# Interface changes in a minibinder against UPF0102 protein DCZ38_02115

Target, the bacterial UPF0102 protein DCZ38_02115: MLSSKQKIGKEIENLACAYLQQRGLRLIVANYPCKVGEVDLIMSDDQTLVFIEVRYRKNFNYGDGAATVDKNKQRRIIKAATYYLQECNLYDKVLCRFDIVAVSGVSKYELDWIKDAFWVKW

Starting minibinder: QESKEEELARLEAELDALSAEKDRVQRLIWRVRRSPDGDDAEEERLEEEFERLRREKAKIQRERFRVKKQ

This is the structural model for those sequences.
């Protein structure tokens, strides 16, 4: 039986994935791990590869989009995305972006999809 | 006067437009970087335009957040 924390984490990720699929994104990989980081969701939006961080807080105060994920976490996501692109021979060949799905609440979740929340110079 | 819902839709449309322009500039950067006749000044100009678009998107994202919390 999963702990309450593990259940919430899995539920939040599944909710974010379903939310994005309903809005036209197609899932490629969930929980992509690599030695230097991980990406919660890798999806496609037409011709664009989208690397998604799912964030949960019970009481989520939104700053600007760039401030909701700290710089160290951004760097880890970027490293994992770069590794994925190299492994798939897609580096410098496909449009990419980094999105955040911010999830808040306890029993009724509110989602905010922040497209292109941070970026990397490729 | 614009309703909250209308204001959010306008801001989201602005973000979509800026994203499309950012994608166009990214493709131009790739073209310049891949060119054997590479032009460092043109690459720098395109990178500055990319940064300008990124800053404008961040401004619009902050306004969108403010409107959502009204």
């Amino acid at each position: 039986m999963l702990s309450s924390k593990q259940k919430i984490g899995k539920e939040i990720e599944n909710l974010a994935c379903a939310y994005l699929q309903q809005r036209g994104l197609r899932l490629i990989v969930a929980n992509y791990p690599c030695k230097v980081g991980e990406v919660d969701l890798i999806m496609s939006d037409d011709q664009t590869l989208v690397f998604i961080e799912v964030r949960y807080r019970k009481n989520f105060n939104y700053g600007d989009g760039a401030a909701t994920v700290d710089k160290n976490k951004q760097r880890r996501i970027i490293k994992a995305a770069t590794y994925y692109l190299q492994e798939c021979n897609l580096y410098d060949k496909v449009l990419c972006r980094f999105d955040i799905v911010a999830v808040s609440g306890v029993s009724k979740y509110e989602l905010d999809w922040i497209k292109d929340a941070f970026w990397v110079k490729w | 006067q614009e309703s909250k819902e209308e204001e959010l839709a306008r801001l989201e449309a602005e973000l979509d437009a800026l994203s499309a322009e950012k994608d166009r500039v990214q493709r131009l950067i790739w073209r310049v970087r891949r060119s054997p006749d590479g032009d460092d000044a043109e690459e720098e100009r395109l990178e500055e335009e990319f940064e300008r678009l990124r800053r404008e998107k961040a401004k619009i994202q902050r306004e969108r957040f403010r409107v959502k919390k009204q």

All structures and binding outcomes here came from computed predictions, and none was measured.

## K22H+R27L+Q61M

The K22H+R27L+Q61M mutant's predicted affinity sank below the baseline, the best design so far and at this point the starting sequence. Binder K22 had formed a salt bridge with target D116, Q61 had hydrogen-bonded to the backbone of target K115, and R27 had grazed target L95. The mutant could not be placed reliably, so its new contacts were unknown.

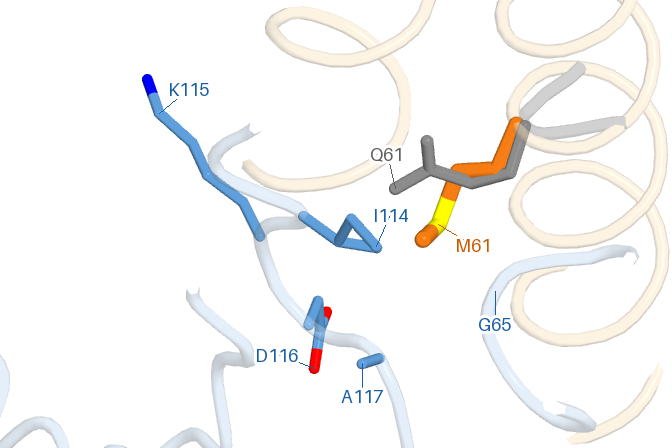
Q61M near target I114, K115 and D116, with the mutant overlaid on the earlier design's pose (old side chain gray, new one orange, target residues blue). The close-ups each come from a single predicted structure, whose polar contacts are dashed; the text counts only contacts that most of the models share.

## R27Y+R64L

With R27Y+R64L, the binder ranked below the baseline in predicted binding. Leucine could not replace the salt bridge from binder R64 to target D112, while R27 had had little contact to lose. No dependable binding mode emerged, and the two effects could not be separated.

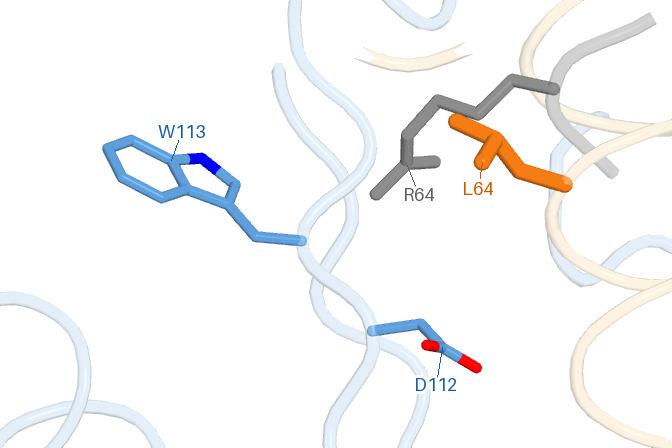
R64L beside target D112 and W113.

## K22P+E51D+Q61R

K22P+E51D+Q61R compromised predicted affinity and left the binder's placement uncertain. Proline removed the charge that had paired with target D116 and may have distorted helix 1. The other changes shortened binder E51, which had rested against target W119, and replaced Q61, the partner of the target's K115 backbone.

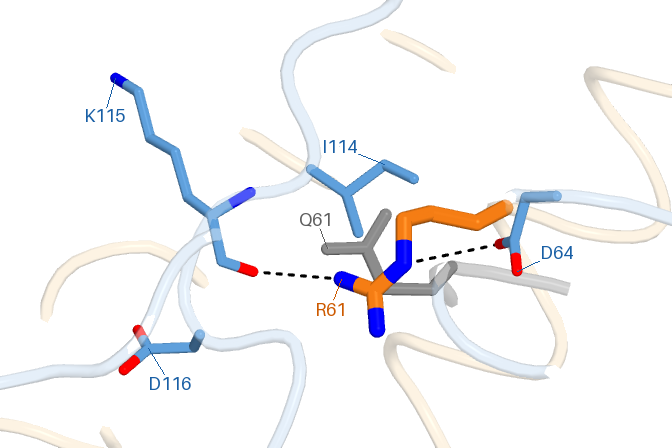
Q61R near target D64, I114, K115 and D116.

## K22A

As for K22A, the binder was predicted to bind worse, with no reliable model of the complex. This single change isolated binder position 22. Because alanine suits a helix well, the likely cause was loss of the long, positive side chain that had reached target D116.

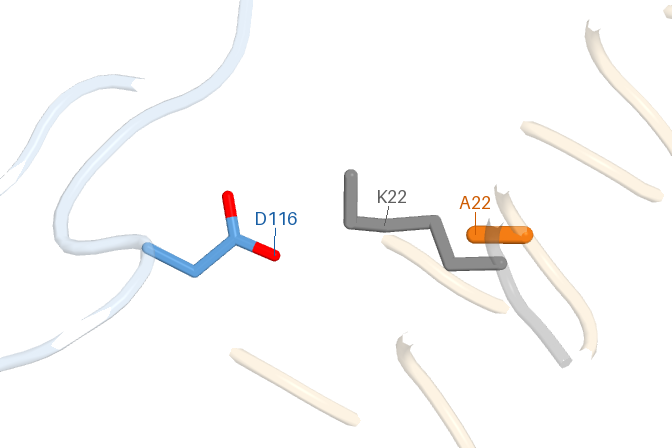
K22A beside target D116.

## R33E+R34H

R33E+R34H was predicted to underperform the baseline. Binder R33 and R34 had donated hydrogen bonds to the backbone of target W122 and D92, respectively. Glutamate cannot act as such a donor and histidine has less reach, which may explain why the complex became uncertain.

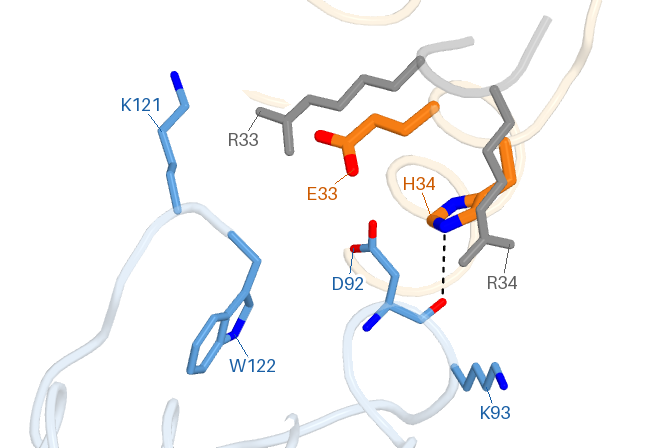
R33E and R34H near target D92, K93, K121 and W122.

## R55E

The R55E mutant's predicted affinity stayed about level with the baseline. Neither side chain at binder position 55 touched the target consistently, which probably made the charge reversal tolerable. Binder F65 and K69 lost contact with target Y62 at no evident cost. The starting design remained the baseline.

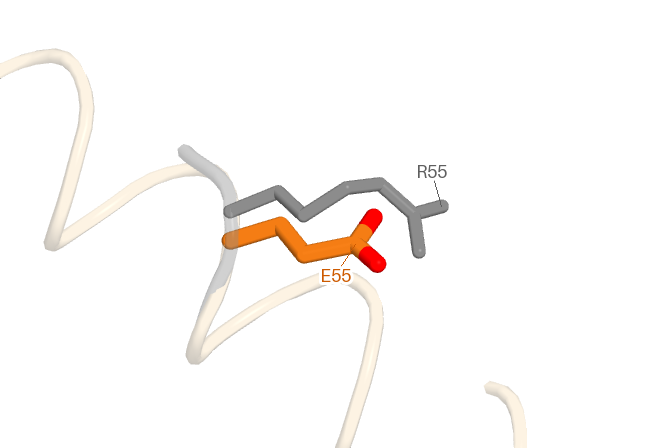
R55E, with no target residue close enough to be drawn.

## E51G+R54D+K68E

With E51G+R54D+K68E, the binder fell below the baseline in the predictions and had no well-defined position. Binder E51 and R54 had lain against target W119, and K68 had formed a salt bridge with target D112. Less cover for the tryptophan, charge repulsion from D112 and a helix loosened by glycine were all plausible causes.

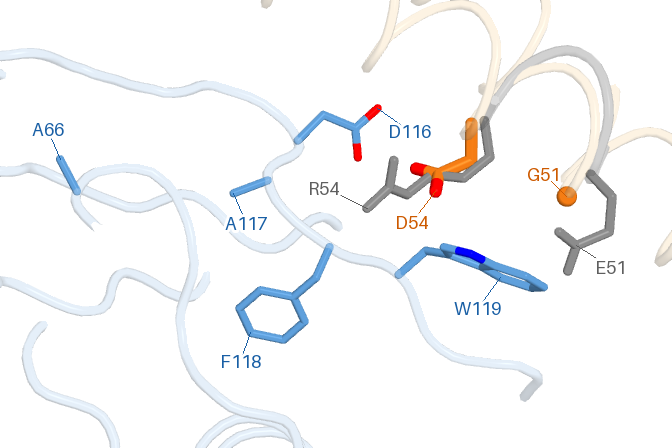
E51G and R54D near target D116, F118 and W119.

## R33V+Q61F+F65A

R33V+Q61F+F65A lowered predicted affinity, and the modelled complex was unreliable. Nonpolar side chains could not reproduce the hydrogen bonds from binder R33 and Q61 to the target backbone at W122 and K115. Alanine also removed the ring that had met target Y62, although the R55E mutant had tolerated losing that contact.

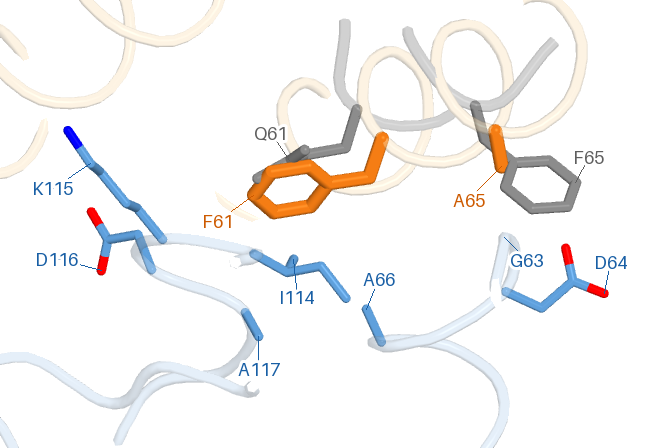
Q61F and F65A near target D64, I114, K115 and D116.

## W30D+F50W+R54M

The W30D+F50W+R54M binder ended up with weaker predicted binding and no trustworthy placement. Binder W30 had covered target D92, V94 and L95, a largely nonpolar patch with one negative charge that seemed ill suited to aspartate. Binder F50 and R54 had both contacted target W119, so their replacement may also have contributed.

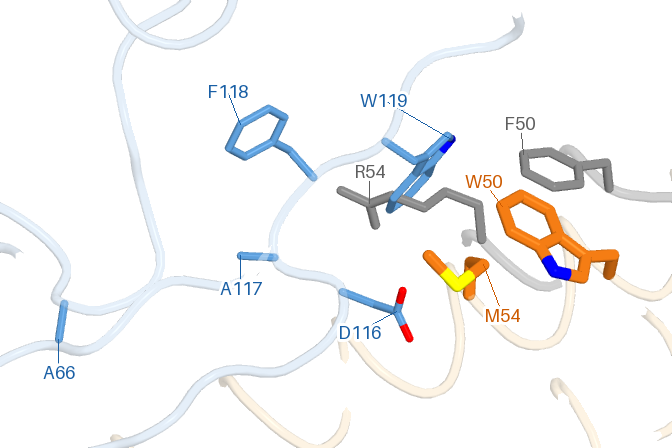
F50W and R54M near target D116, F118 and W119.

## E51P+R62I+R64Y

E51P+R62I+R64Y was predicted to outperform the baseline and replaced it. None of the new side chains held a steady target contact, and those of binder E51 with target W119 and binder R64 with target D112 disappeared.

The binder instead shifted position. Its S19 gained a hydrogen bond to target D116, and its K22 and L53 settled against target W119. Binder K57 lost its salt bridge to D116, and Q61 its hydrogen bond to the target's K115 backbone. The new fit around W119 may have outweighed these losses, but no single change could be credited.

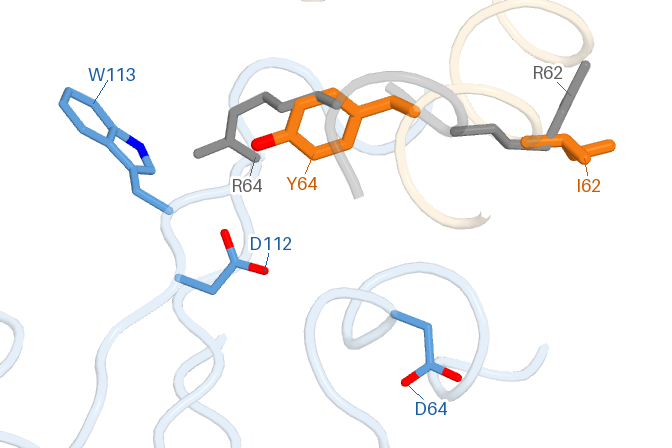
R62I and R64Y near target D64, D112 and W113.

## K22M+K57I+Q61F

The K22M+K57I+Q61F mutant's predicted affinity dropped far below the new baseline, and its binding mode was unresolved. Binder K22 and K57 had both flanked target W119 while engaging target D116, the first by a salt bridge and the second through the backbone. Methionine and isoleucine offered nonpolar bulk but could form neither bond. Binder Q61 had made only glancing contacts in this baseline.

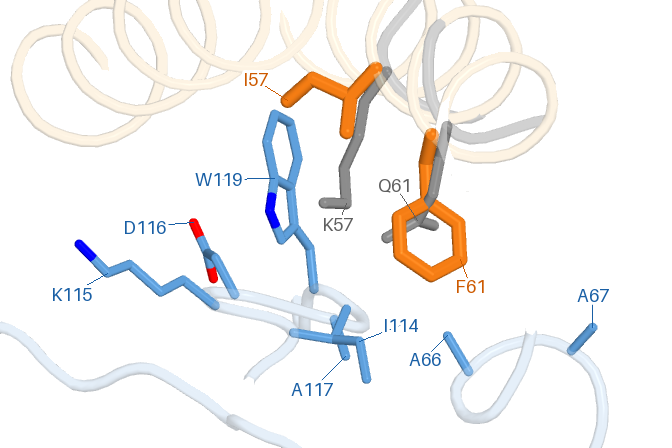
K57I and Q61F near target I114, D116 and W119, with the mutant overlaid on the earlier design's pose.

## W30Y

With W30Y, the binder ranked above the baseline in predicted binding, and the change was kept. Like tryptophan, tyrosine lay against target D92, K93 and V94. It gave up target L95 but added a hydrogen bond to the V94 backbone, the likely source of the gain. Elsewhere, binder K69 lost a salt bridge to target D64.

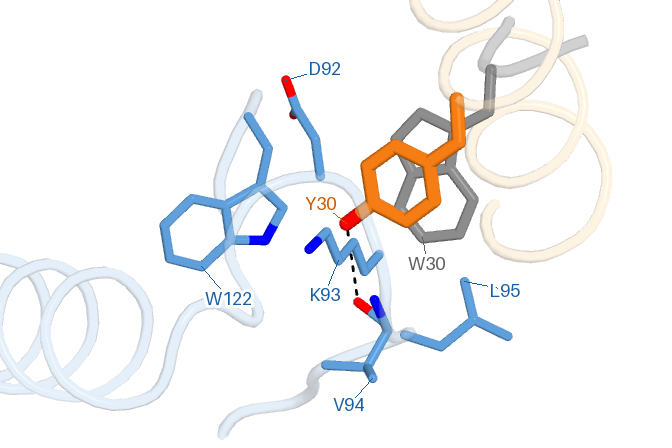
W30Y beside target D92, K93, V94, L95 and W122.

## L18F+R33M+E47F

L18F+R33M+E47F severely compromised predicted affinity. Binder R33 had held a salt bridge with target D92 and a hydrogen bond to the target's W122 backbone, and methionine kept neither. Binder F47 still touched target K121 but lacked glutamate's salt bridge, while F18 only brushed target W119, which leucine had contacted well. The binder shifted, and new contacts, including binder D16 with target K115 and binder F50 with W119, evidently did not compensate.

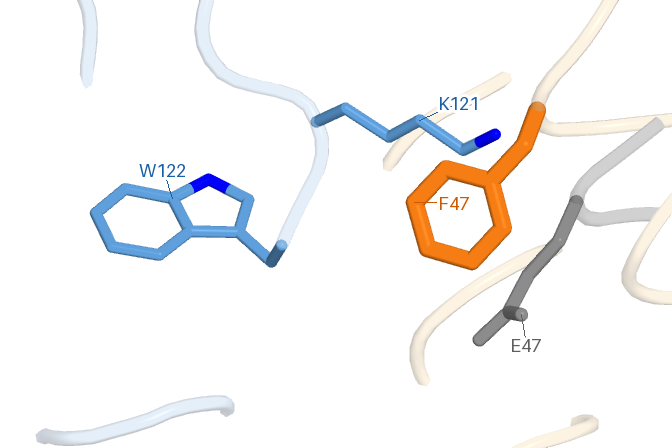
E47F beside target K121 and W122.

## K22R+Y64R+F65S

As for K22R+Y64R+F65S, the binder was predicted to bind better and became the baseline. Binder R22 preserved lysine's contacts with target D116 and W119, and the return to R64 restored the salt bridge with target D112. Binder S65 gave up phenylalanine's contact with target I114, while K57 moved against D116. The recovered charge pair was a plausible contributor, though it was not tested alone.

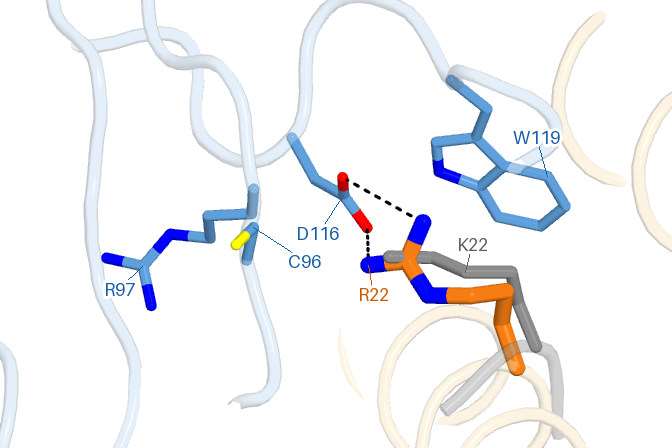
K22R near target C96, R97, D116 and W119.

## D23E+R33H+L53F

D23E+R33H+L53F was predicted to fall far short of the baseline. Binder E23 and F53 retained their predecessors' contacts with target L95 and W119. Binder H33, however, replaced arginine's salt bridge to target D92 with a hydrogen bond and no longer reached target W122.

Binder Y30 also lost contact with target K93, and K57 lost its bond to the target's D116 backbone. Gains by binder D16, R22 and R34 did not appear to offset these losses.

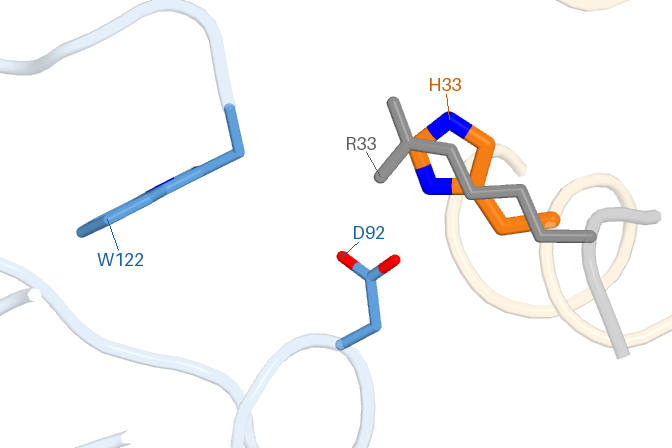
R33H beside target D92 and W122.

## R54K+K57H

The R54K+K57H mutant's predicted affinity rose far above the baseline, and both changes were carried forward. Binder K54 stayed against target W119. Binder H57 kept lysine's contacts with target D116 and W119 but exchanged hydrogen bonds to the D116 and A117 backbone for one to W119 itself.

Binder F50 gained contacts with target W119 and K121, and Q61 regained its hydrogen bond to the target's K115 backbone. The smaller side chains may together have let helix 2 fit more closely around the tryptophan.

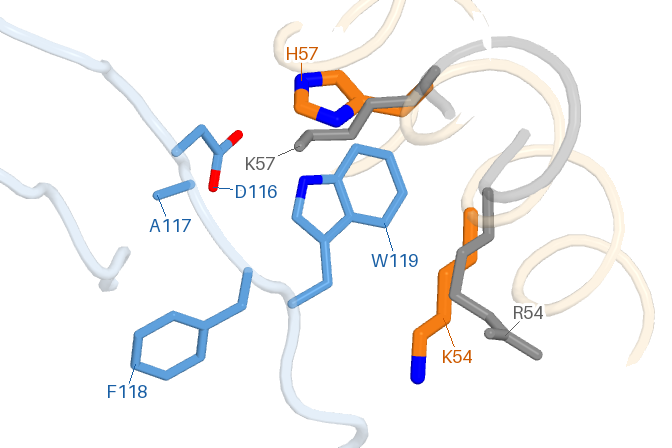
R54K and K57H near target D116, A117, F118 and W119.

## K54Y

With K54Y, the binder ranked below the baseline in predicted binding, so lysine was retained. Tyrosine still touched target W119, but binder F50 no longer did. A rigid ring at position 54 may have disturbed the arrangement that a slender, flexible lysine allowed.

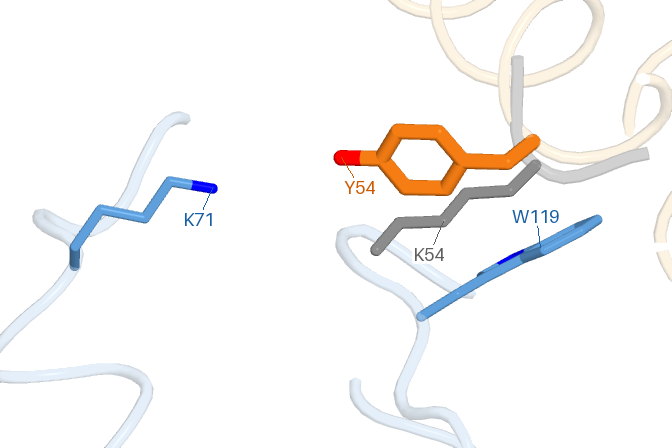
K54Y near target K71 and W119.

## The resulting design

The best design was the R54K+K57H mutant, which differed from the start by K22R+W30Y+E51P+R54K+K57H+R62I+F65S. Its interface was modelled with confidence, and it was predicted to bind far better than the starting design.

Final sequence: QESKEEELARLEAELDALSAERDRVQRLIYRVRRSPDGDDAEEERLEEEFPRLKREHAKIQIERSRVKKQ

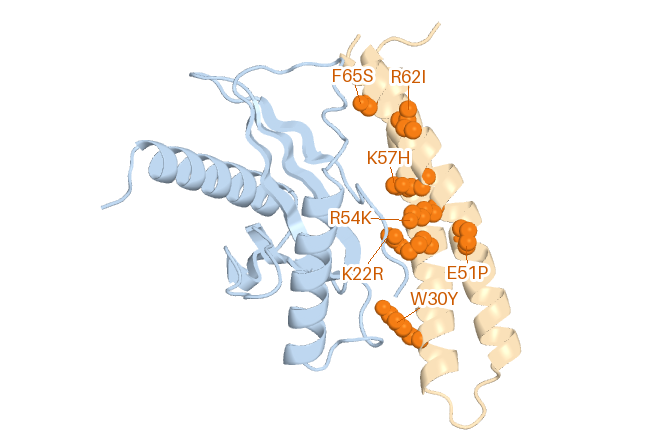
The whole final complex, with the target pale blue, the binder pale orange and side chains that differ from the start as orange spheres.

## What the predictions favored

The predictions favored an interface built around target W119 and D116. Binder R22, F50, L53, K54 and H57 surrounded the tryptophan, with H57 adding a hydrogen bond, while R22 and S19 engaged the aspartate. Position 22 called for a long, positive side chain, and lysine suited position 54 better than tyrosine.

At target residues 92 to 95, the predictions preferred tyrosine at binder position 30, an aromatic ring that could also hydrogen-bond to the backbone. Binder D23, Q26 and R27 covered target L95. Arginine appeared best at binder position 33, where it linked target D92 and W122, although it was never replaced alone.

Polar contacts completed the interface: binder E47 with target K121, binder R64 and K68 with target D112, and binder Q61 with the target's K115 backbone. The R64 and Q61 bonds seemed less critical, since one improved mutant lacked both. Binder positions 51, 55, 62 and 65 accepted substitutions that made no steady target contact.

The predictions argued against removing the charge at binder position 22 or adding a bulky ring at 54. Less directly, they disfavored acidic residues facing the target's aspartates and nonpolar replacements for the polar side chains at binder positions 33, 47, 57 and 61.